Editing a minibinder against a bacterial transcriptional regulator

The target is a transcriptional regulator from an Actinomycetota bacterium, or possibly one domain of it. The binding site spans helices, strands and loops, with nonpolar patches set among charged residues.

Target sequence: MSDEYIKSLARLRGLRLAAGMTLKQVEIKSRGNWKSVVVGSYERGTRHLSLLKAVELCEFYGADISALGQFGESEVSQALVLDLRQLSKLRELPDEIVTITNRLASRITSKRGDRNGTVLSLRELDIETLEVGLGRSTGEVLELLKRRGLLLIERGLPLSH

Starting binder, a helical design of 63 residues: SDAEYIRLLRRLQDPAVARDRRLSRSLLERLFEAVSSPEMKRIALFEATSLQREWRERERAAQ

This is the structural model for those sequences.
């Protein structure tokens, strides 16, 4: 059990108190979805709180998971998520979008120091790099990525020119 | 495994799956179990938060 996890439990209790709720009121207002004994056990650390349960309970309190600090890790704007395994499978394809995306992904992965090889979130500036490199609009870049099966998530970015 | 992480994440993008709260929760639990890097964790948290928001909005609209 890490020190950060213990701090997150204190913050979880803080969210409930800020909402003005007793543990019993949490049970009543959640219509039994959150039992008072269980939530109390989470807050005391006698019952393990999974990340998914933490997200769900934060949503119940009207808060983002980042309110629990490092346990929930600071929210990074997730504009697009690339499938790096698919990108690797397509490496030999003589395709401009594949080539430039591989180069960009290698640079980003090296810079961030996260060599997971599975997924990579792209920020708005990363998309702009693809636009300039291909001479295409945002919508055209997204469509090219979709056609190659490279997009896993495209939430949060407004479609721009 | 990394392949399982991607398969689960792709399944969660299907609107029919996303509408099924029980199935989505089960898939999210497996997704978090497959996390092996900070980037994978951040993306999983983003997905879980987004789906929770969609479910809450759907429940509100159903009243």
């Amino acid at each position: 059990m890490s020190d950060e996890y213990i701090k997150s439990l204190a913050r979880l209790r803080g969210l409930r108190l800020a909402a003005g709720m007793t543990l019993k009121q949490v049970e009543i207002k959640s219509r039994g979805n959150w039992k008072s004994v269980v939530v109390g056990s989470y807050e005391r650390g006698t019952r393990h709180l999974s990340l998914l349960k933490a997200v769900e309970l934060c949503e119940f309190y009207g808060a983002d998971i980042s309110a629990l600090g490092q346990f929930g890790e600071s929210e990074v704007s997730q504009a697009l998520v690339l499938d790096l395994r698919q990108l690797s499978k397509l490496r030999e394809l003589p395709d401009e979008i594949v080539t430039i995306t591989n180069r960009l992904a290698s640079r980003i992965t090296s810079k961030r120091g996260d060599r997971n090889g599975t997924v990579l979130s792209l920020r708005e500036l990363d998309i702009e790099t693809l636009e300039v490199g291909l001479g295409r609009s945002t919508g055209e870049v997204l469509e090219l990525l979709k056609r190659r099966g490279l997009l896993l998530i495209e939430r949060g970015l407004p479609l721009s020119h | 495994s990394d392949a399982e992480y991607i398969r689960l994440l792709r399944r969660l993008q299907d609107p029919a799956v996303a509408r099924d709260r029980r199935l989505s929760r089960s898939l999210l639990e497996r997704l978090f179990e497959a996390v092996s890097s900070p980037e994978m964790k951040r993306i999983a948290l983003f997905e879980a938060t987004s789906l929770q928001r969609e479910w809450r909005e759907r429940e509100r609209a159903a009243q």

Nothing here is measured in a lab: the structures are computed, and each outcome is judged from the predicted interface. Each step edits the incumbent, meaning the best design so far.

Step 1. Are F46I, E47M and S50H together bad news for binding?

Prediction: No, they are good news, and all three enter the incumbent. In the binder's fourth helix, Phe46 lies against target Gln78 and Arg155, whereas Ile46 meets Val76 and Ile153. Met47 trades glutamate's salt bridge with target Arg155 for contact with Ile153, and His50 rests on Arg155 as serine does. Better nonpolar matching may explain the gain, though no edit is isolated here.

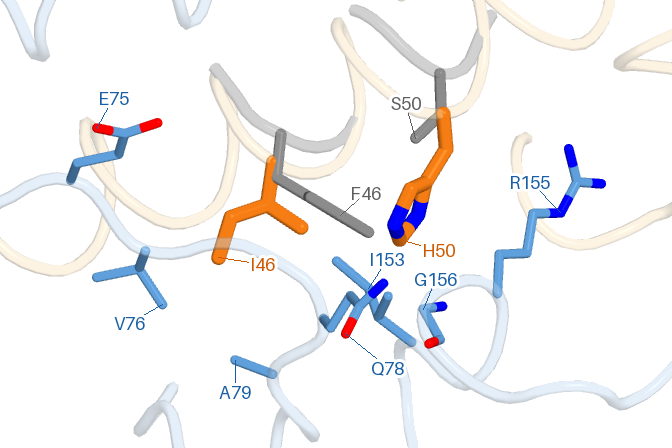
F46I and S50H near target Val76, Ile153 and Arg155, with old side chains gray, new ones orange and target residues blue. Here and below, any dashes link polar atoms that lie close in one sampled model; the discussion ignores those that don't recur across predictions.

Step 2. True or false: the variant with A18T, P38Y and T49D binds less tightly than the incumbent.

Prediction: True, it is expected to bind less tightly, so the incumbent stays. Binder Ala18, in the second helix, and Pro38, in the fourth, hardly reach the target, while Thr49 sits against target Asp64. An aspartate there could be repelled, but the variant cannot be placed reliably, leaving the cause uncertain.

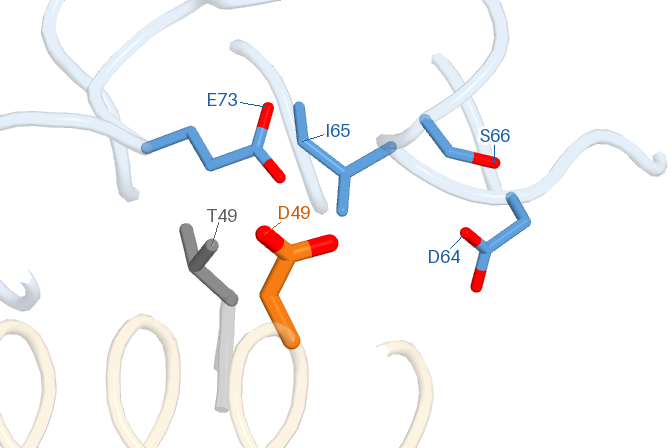
T49D near target Asp64, Ile65, Ser66 and Glu73.

Step 3. Is binding diminished in the Q13S variant?

Prediction: No, modelled binding is enhanced, and Q13S is kept. In the binder's first helix, Gln13 hydrogen bonds to the target's Leu152 backbone and touches Ile153; Ser13 only grazes the target loop from Pro158 to Ser160. Elsewhere, binder Arg10 gains a hydrogen bond to target His161, and binder Met47 meets Pro158. A smaller side chain may let this loop settle closer.

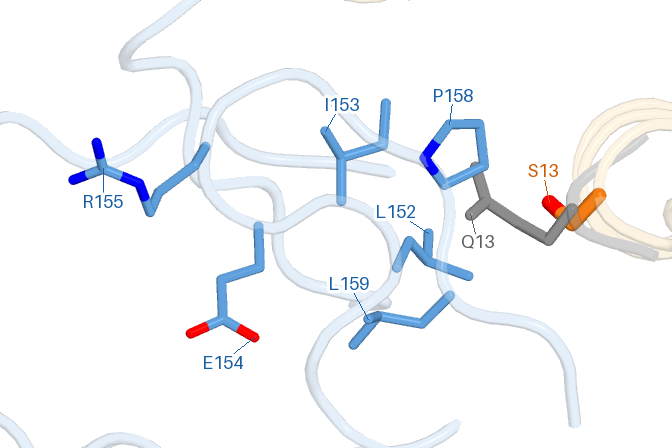
Q13S near target Leu152, Ile153, Pro158 and Leu159.

Step 4. Is the variant with P15N, F32V and I46Y predicted to be the better binder?

Prediction: No, it is predicted far worse and is discarded. Binder Pro15, in the second helix, is peripheral, but Phe32 in the third covers target Leu51, Leu52 and Val55, and binder Ile46 contacts Phe71, Ala79 and Ile153. Valine may underfill one patch and tyrosine crowd the other, though no dependable complex emerges to show it.

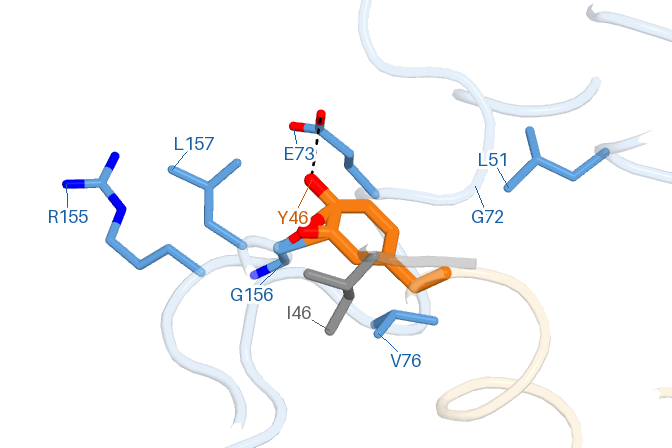
I46Y near target Gly72, Glu73, Val76 and Arg155.

Step 5. How would binding shift if the binder took on K41Q?

Prediction: It would likely weaken greatly, so Lys41 stays. Both lysine and glutamine reach target Leu51 from the fourth helix, so the local contact does not explain the drop. Farther off, binder Arg10 loses its hydrogen bond to target His161, and binder Leu45 leaves Gln70.

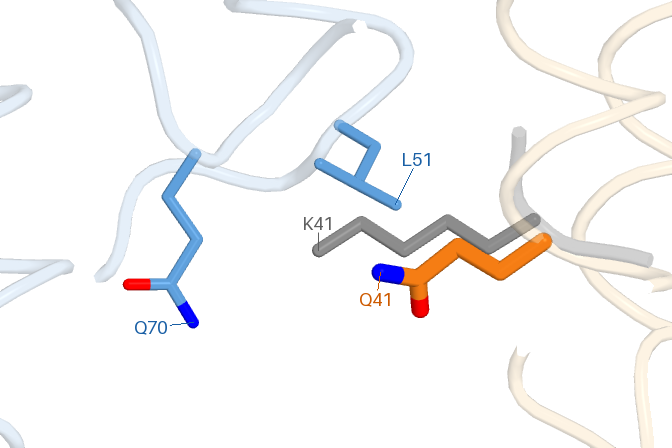
K41Q near target Leu51 and Gln70.

Step 6. Would dropping R25K from the panel mean missing a better binder?

Prediction: No, computed binding declines with this edit, and the incumbent holds. In the binder's third helix, Arg25 leans on target Leu52 and forms a salt bridge with Glu56. Lys25 keeps the charge but scarcely reaches Glu56, perhaps because it is shorter.

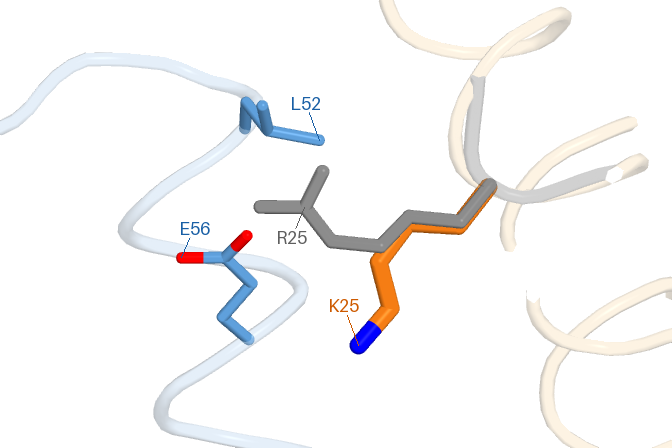
R25K near target Leu52 and Glu56.

Step 7. Is combining F32Y, E39Q and L45F bad news for binding?

Prediction: Yes, very bad news; none is kept, and the variant finds no convincing placement. In the fourth helix, binder Glu39 forms a salt bridge with target Arg112 and hydrogen bonds with Asp114 and Ser121. Glutamine removes that charge, while the other edits enlarge binder side chains already seated against the target, Phe32 by Leu52 and Leu45 by Ile65 and Phe71. Any of these could be responsible.

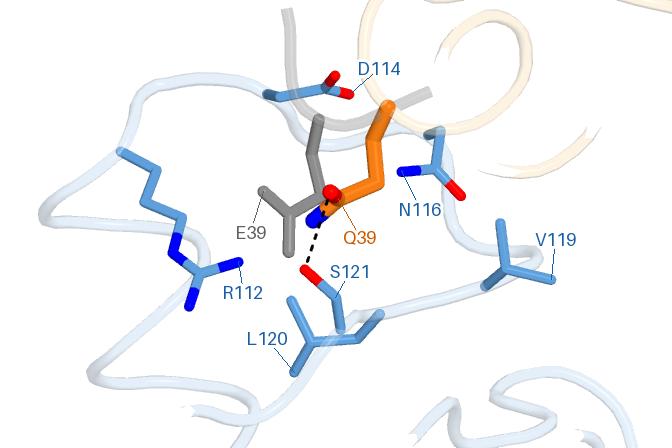
E39Q near target Arg112, Asp114 and Ser121.

Step 8. True or false: the variant with R25K and R56F binds less tightly than the incumbent.

Prediction: False; it is expected to bind more tightly, and both edits carry forward. Binder Lys25 now pairs with target Glu59 instead of Glu56. In the fourth helix, Phe56 gives up arginine's salt bridges with target Glu59 and Asp64 and lies across Glu59, Gly62, Ala63 and Asp64. Since R25K alone is unfavorable, R56F appears to make the difference, perhaps by covering this loop and freeing Glu59 for the lysine.

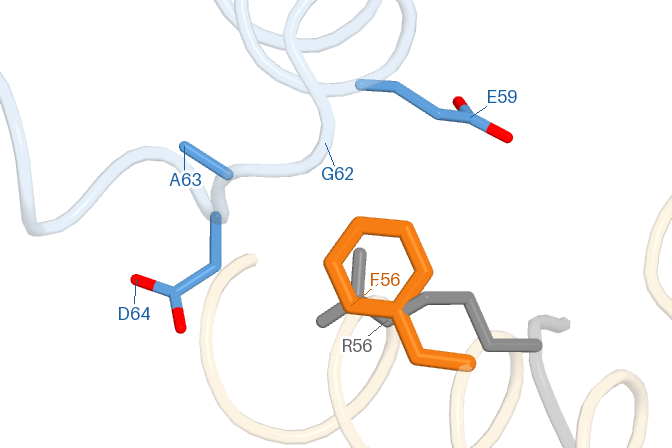
R56F near target Glu59, Gly62, Ala63 and Asp64.

Step 9. Is binding diminished in the S13N variant?

Prediction: Yes, modelled binding is sharply diminished, and Ser13 remains. In the incumbent, this binder serine hydrogen bonds to the target's Leu152 backbone and nestles against Pro158 and Leu159. Asn13 keeps the bond but loses the loop contacts. As serine also beats glutamine, small size seems to matter here.

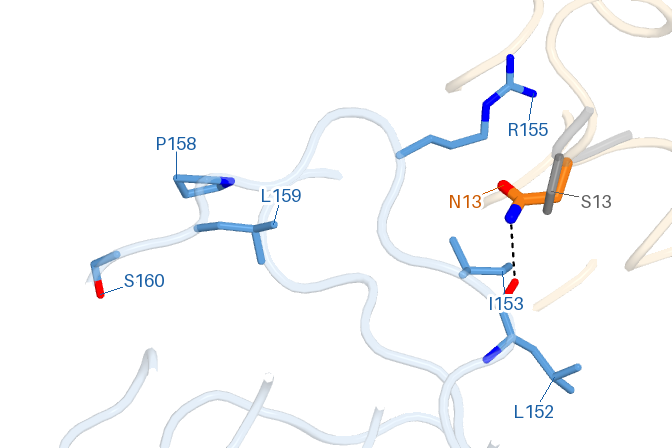
S13N near target Leu152, Pro158 and Leu159.

Step 10. Is the variant with R42K, I46L and A48I predicted to be the better binder?

Prediction: No, it is predicted far worse and is set aside. In the fourth helix, binder Arg42 forms a salt bridge with target Glu75 and a hydrogen bond with Ser121. Binder Ile46 touches target Phe71, and binder Ala48 skims Val55 and Ile65. The edits alter reach, branching and bulk, but without a trustworthy complex their effects remain unclear.

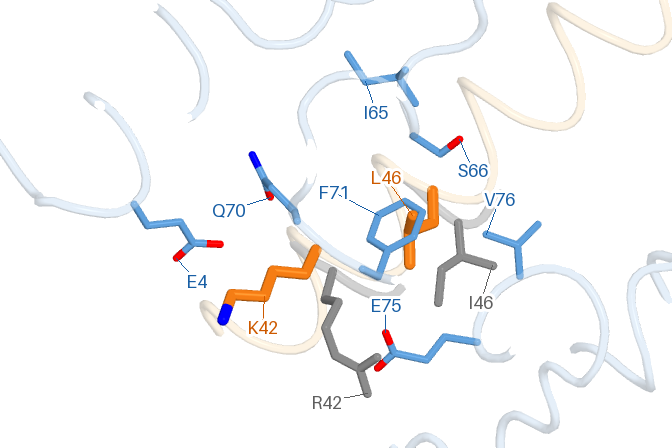
R42K and I46L, overlaid on the incumbent's pose, near target Phe71, Glu75 and Val76.

Step 11. How would binding shift if the binder took on I6A and Q52I?

Prediction: It would likely weaken greatly, so neither is kept. In the binder's first helix, Ile6 contacts target Asp83, Arg85, Thr118 and Leu152, and alanine retains almost none of this. In the fourth, Gln52 hydrogen bonds to the backbone of target Val55 and Ile65, which an isoleucine side chain cannot do. Both losses plausibly contribute.

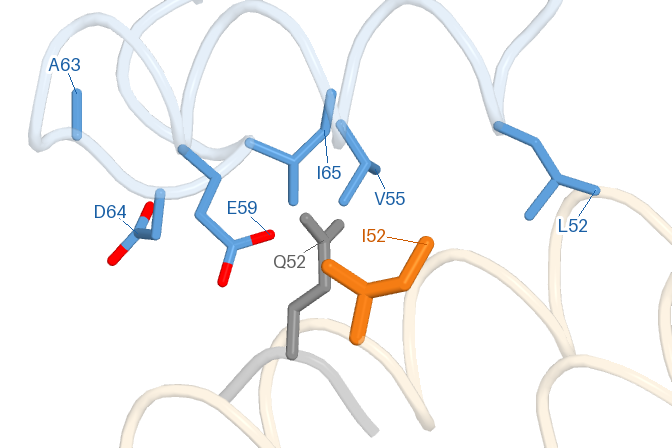
Q52I near target Val55, Asp64 and Ile65.

Step 12. Would dropping the variant with I46S and Q52E mean missing a better binder?

Prediction: No, its computed binding declines steeply, and the incumbent stands. The binder shifts: its Ser46 meets target Val76 instead of Phe71, and its Glu52 abandons the backbone hydrogen bonds for contact with target Ser50. Salt bridges from binder Arg21 and Lys25 to Glu59 also vanish. Lost nonpolar bulk, or added negative charge beside an acidic patch, may be the cause.

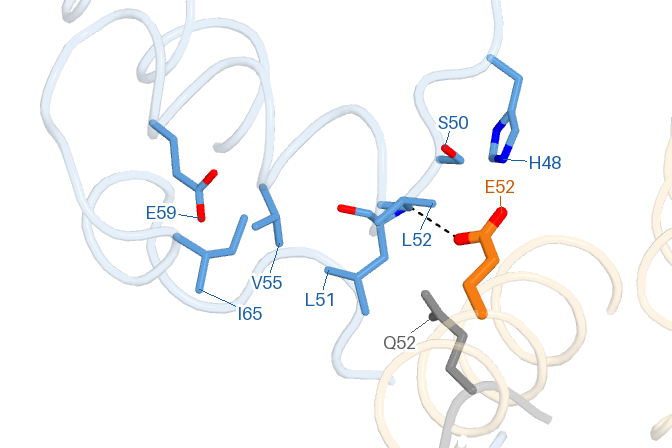
Q52E near target Ser50, Val55, Glu59 and Ile65.

Step 13. Is L45Y bad news for binding?

Prediction: Yes, very bad news, and Leu45 stays. Binder Tyr45 touches the same target residues as leucine: Ile65, Gln70 and Phe71. However, binder Ser13 loses its hydrogen bond to Leu152, and binder Glu39 and Ile43 lose some packing, suggesting that the bigger ring disturbs the wider fit.

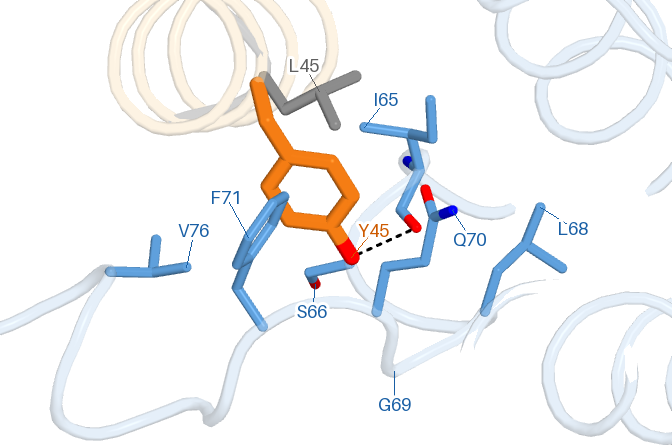
L45Y near target Ile65, Gln70 and Phe71.

Step 14. True or false: the I46F variant binds less tightly than the incumbent.

Prediction: True, it is expected to bind far less tightly, so Ile46 stays. The restored phenylalanine contacts target Val76 and Ile153 instead of Phe71, and binder Arg42 loses its salt bridge with Glu75. The ring may be too bulky, which supports a role for I46 in the gain at step 1.

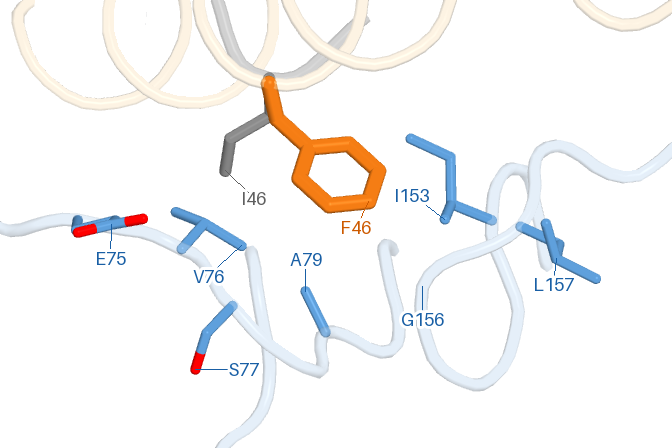
I46F near target Glu75, Val76 and Ile153.

Step 15. Is binding diminished in the variant with F32R and M47Y?

Prediction: Yes, modelled binding is severely diminished, and both edits are discarded. Binder Arg32 would bring charge to the target's nonpolar Leu51, Leu52 and Val55, while binder Tyr47 replaces a flexible methionine beside Ile153 and Pro158. Either could fit poorly, but the complex is too uncertain to tell.

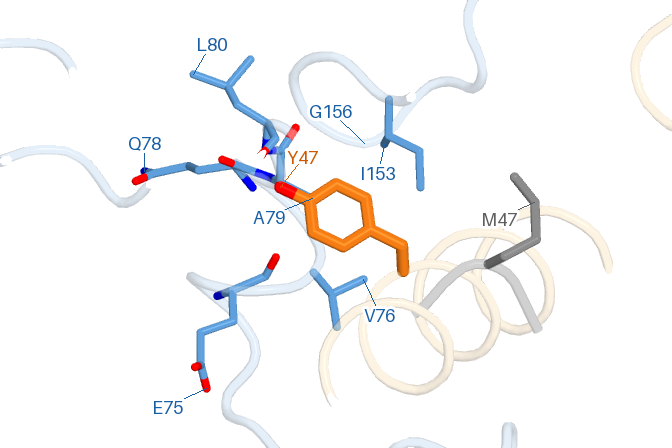
M47Y, overlaid on the incumbent's pose, near target Val76, Ala79 and Ile153.

Step 16. Is the I43M variant predicted to be the better binder?

Prediction: No, it is predicted far worse, and Ile43 remains. From the binder's fourth helix, this isoleucine rests on the target's strand residues Val81, Val119, Leu120 and Ser121. With methionine, no reliable binding arrangement appears, suggesting that this spot needs a compact, branched shape as well as nonpolar character.

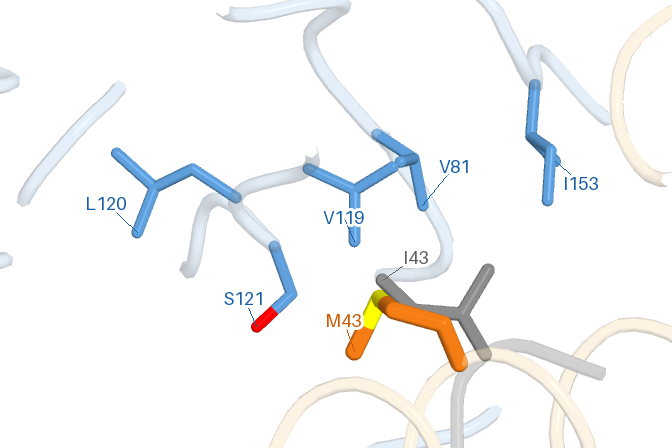
I43M near target Val81, Val119, Leu120 and Ser121.

The best design overall comes from step 8. It carries Q13S, R25K, F46I, E47M, S50H and R56F, and is predicted to bind far better than the start, with a confidently modelled interface.

Final sequence: SDAEYIRLLRRLSDPAVARDRRLSKSLLERLFEAVSSPEMKRIALIMATHLQREWFERERAAQ

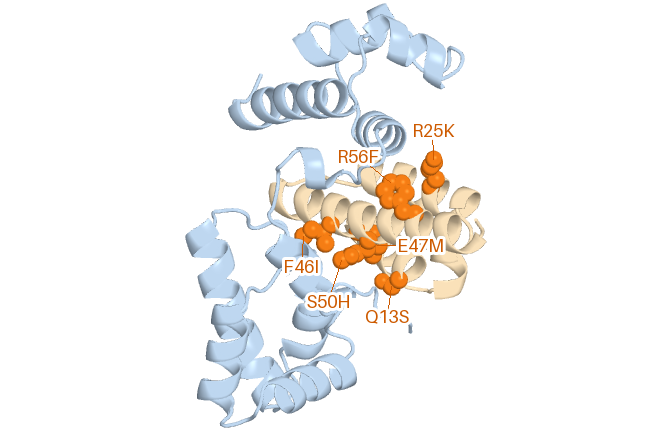
The final complex, with the target pale blue, the binder pale orange and side chains that differ from the start as orange spheres.

For this target, the predictions favor a closely fitted nonpolar core on the binder: Ile43 against the target's strands, and Leu45 and Ile46 by target Phe71. They also favor a small serine at binder position 13, lysine at 41, and phenylalanine at 56 alongside Lys25. Evidence from combined edits, which is less direct, supports keeping the binder's nonpolar Ile6, Phe32 and Met47, its Glu39 and Arg42 opposite target Arg112 and Glu75, and its Gln52 for hydrogen bonds to the target backbone.

The predictions disfavor aromatic rings at binder positions 45 and 46, amide side chains at 13, and methionine at 43. Even a swap that preserves charge or nonpolar character can cost predicted binding when it changes shape or reach.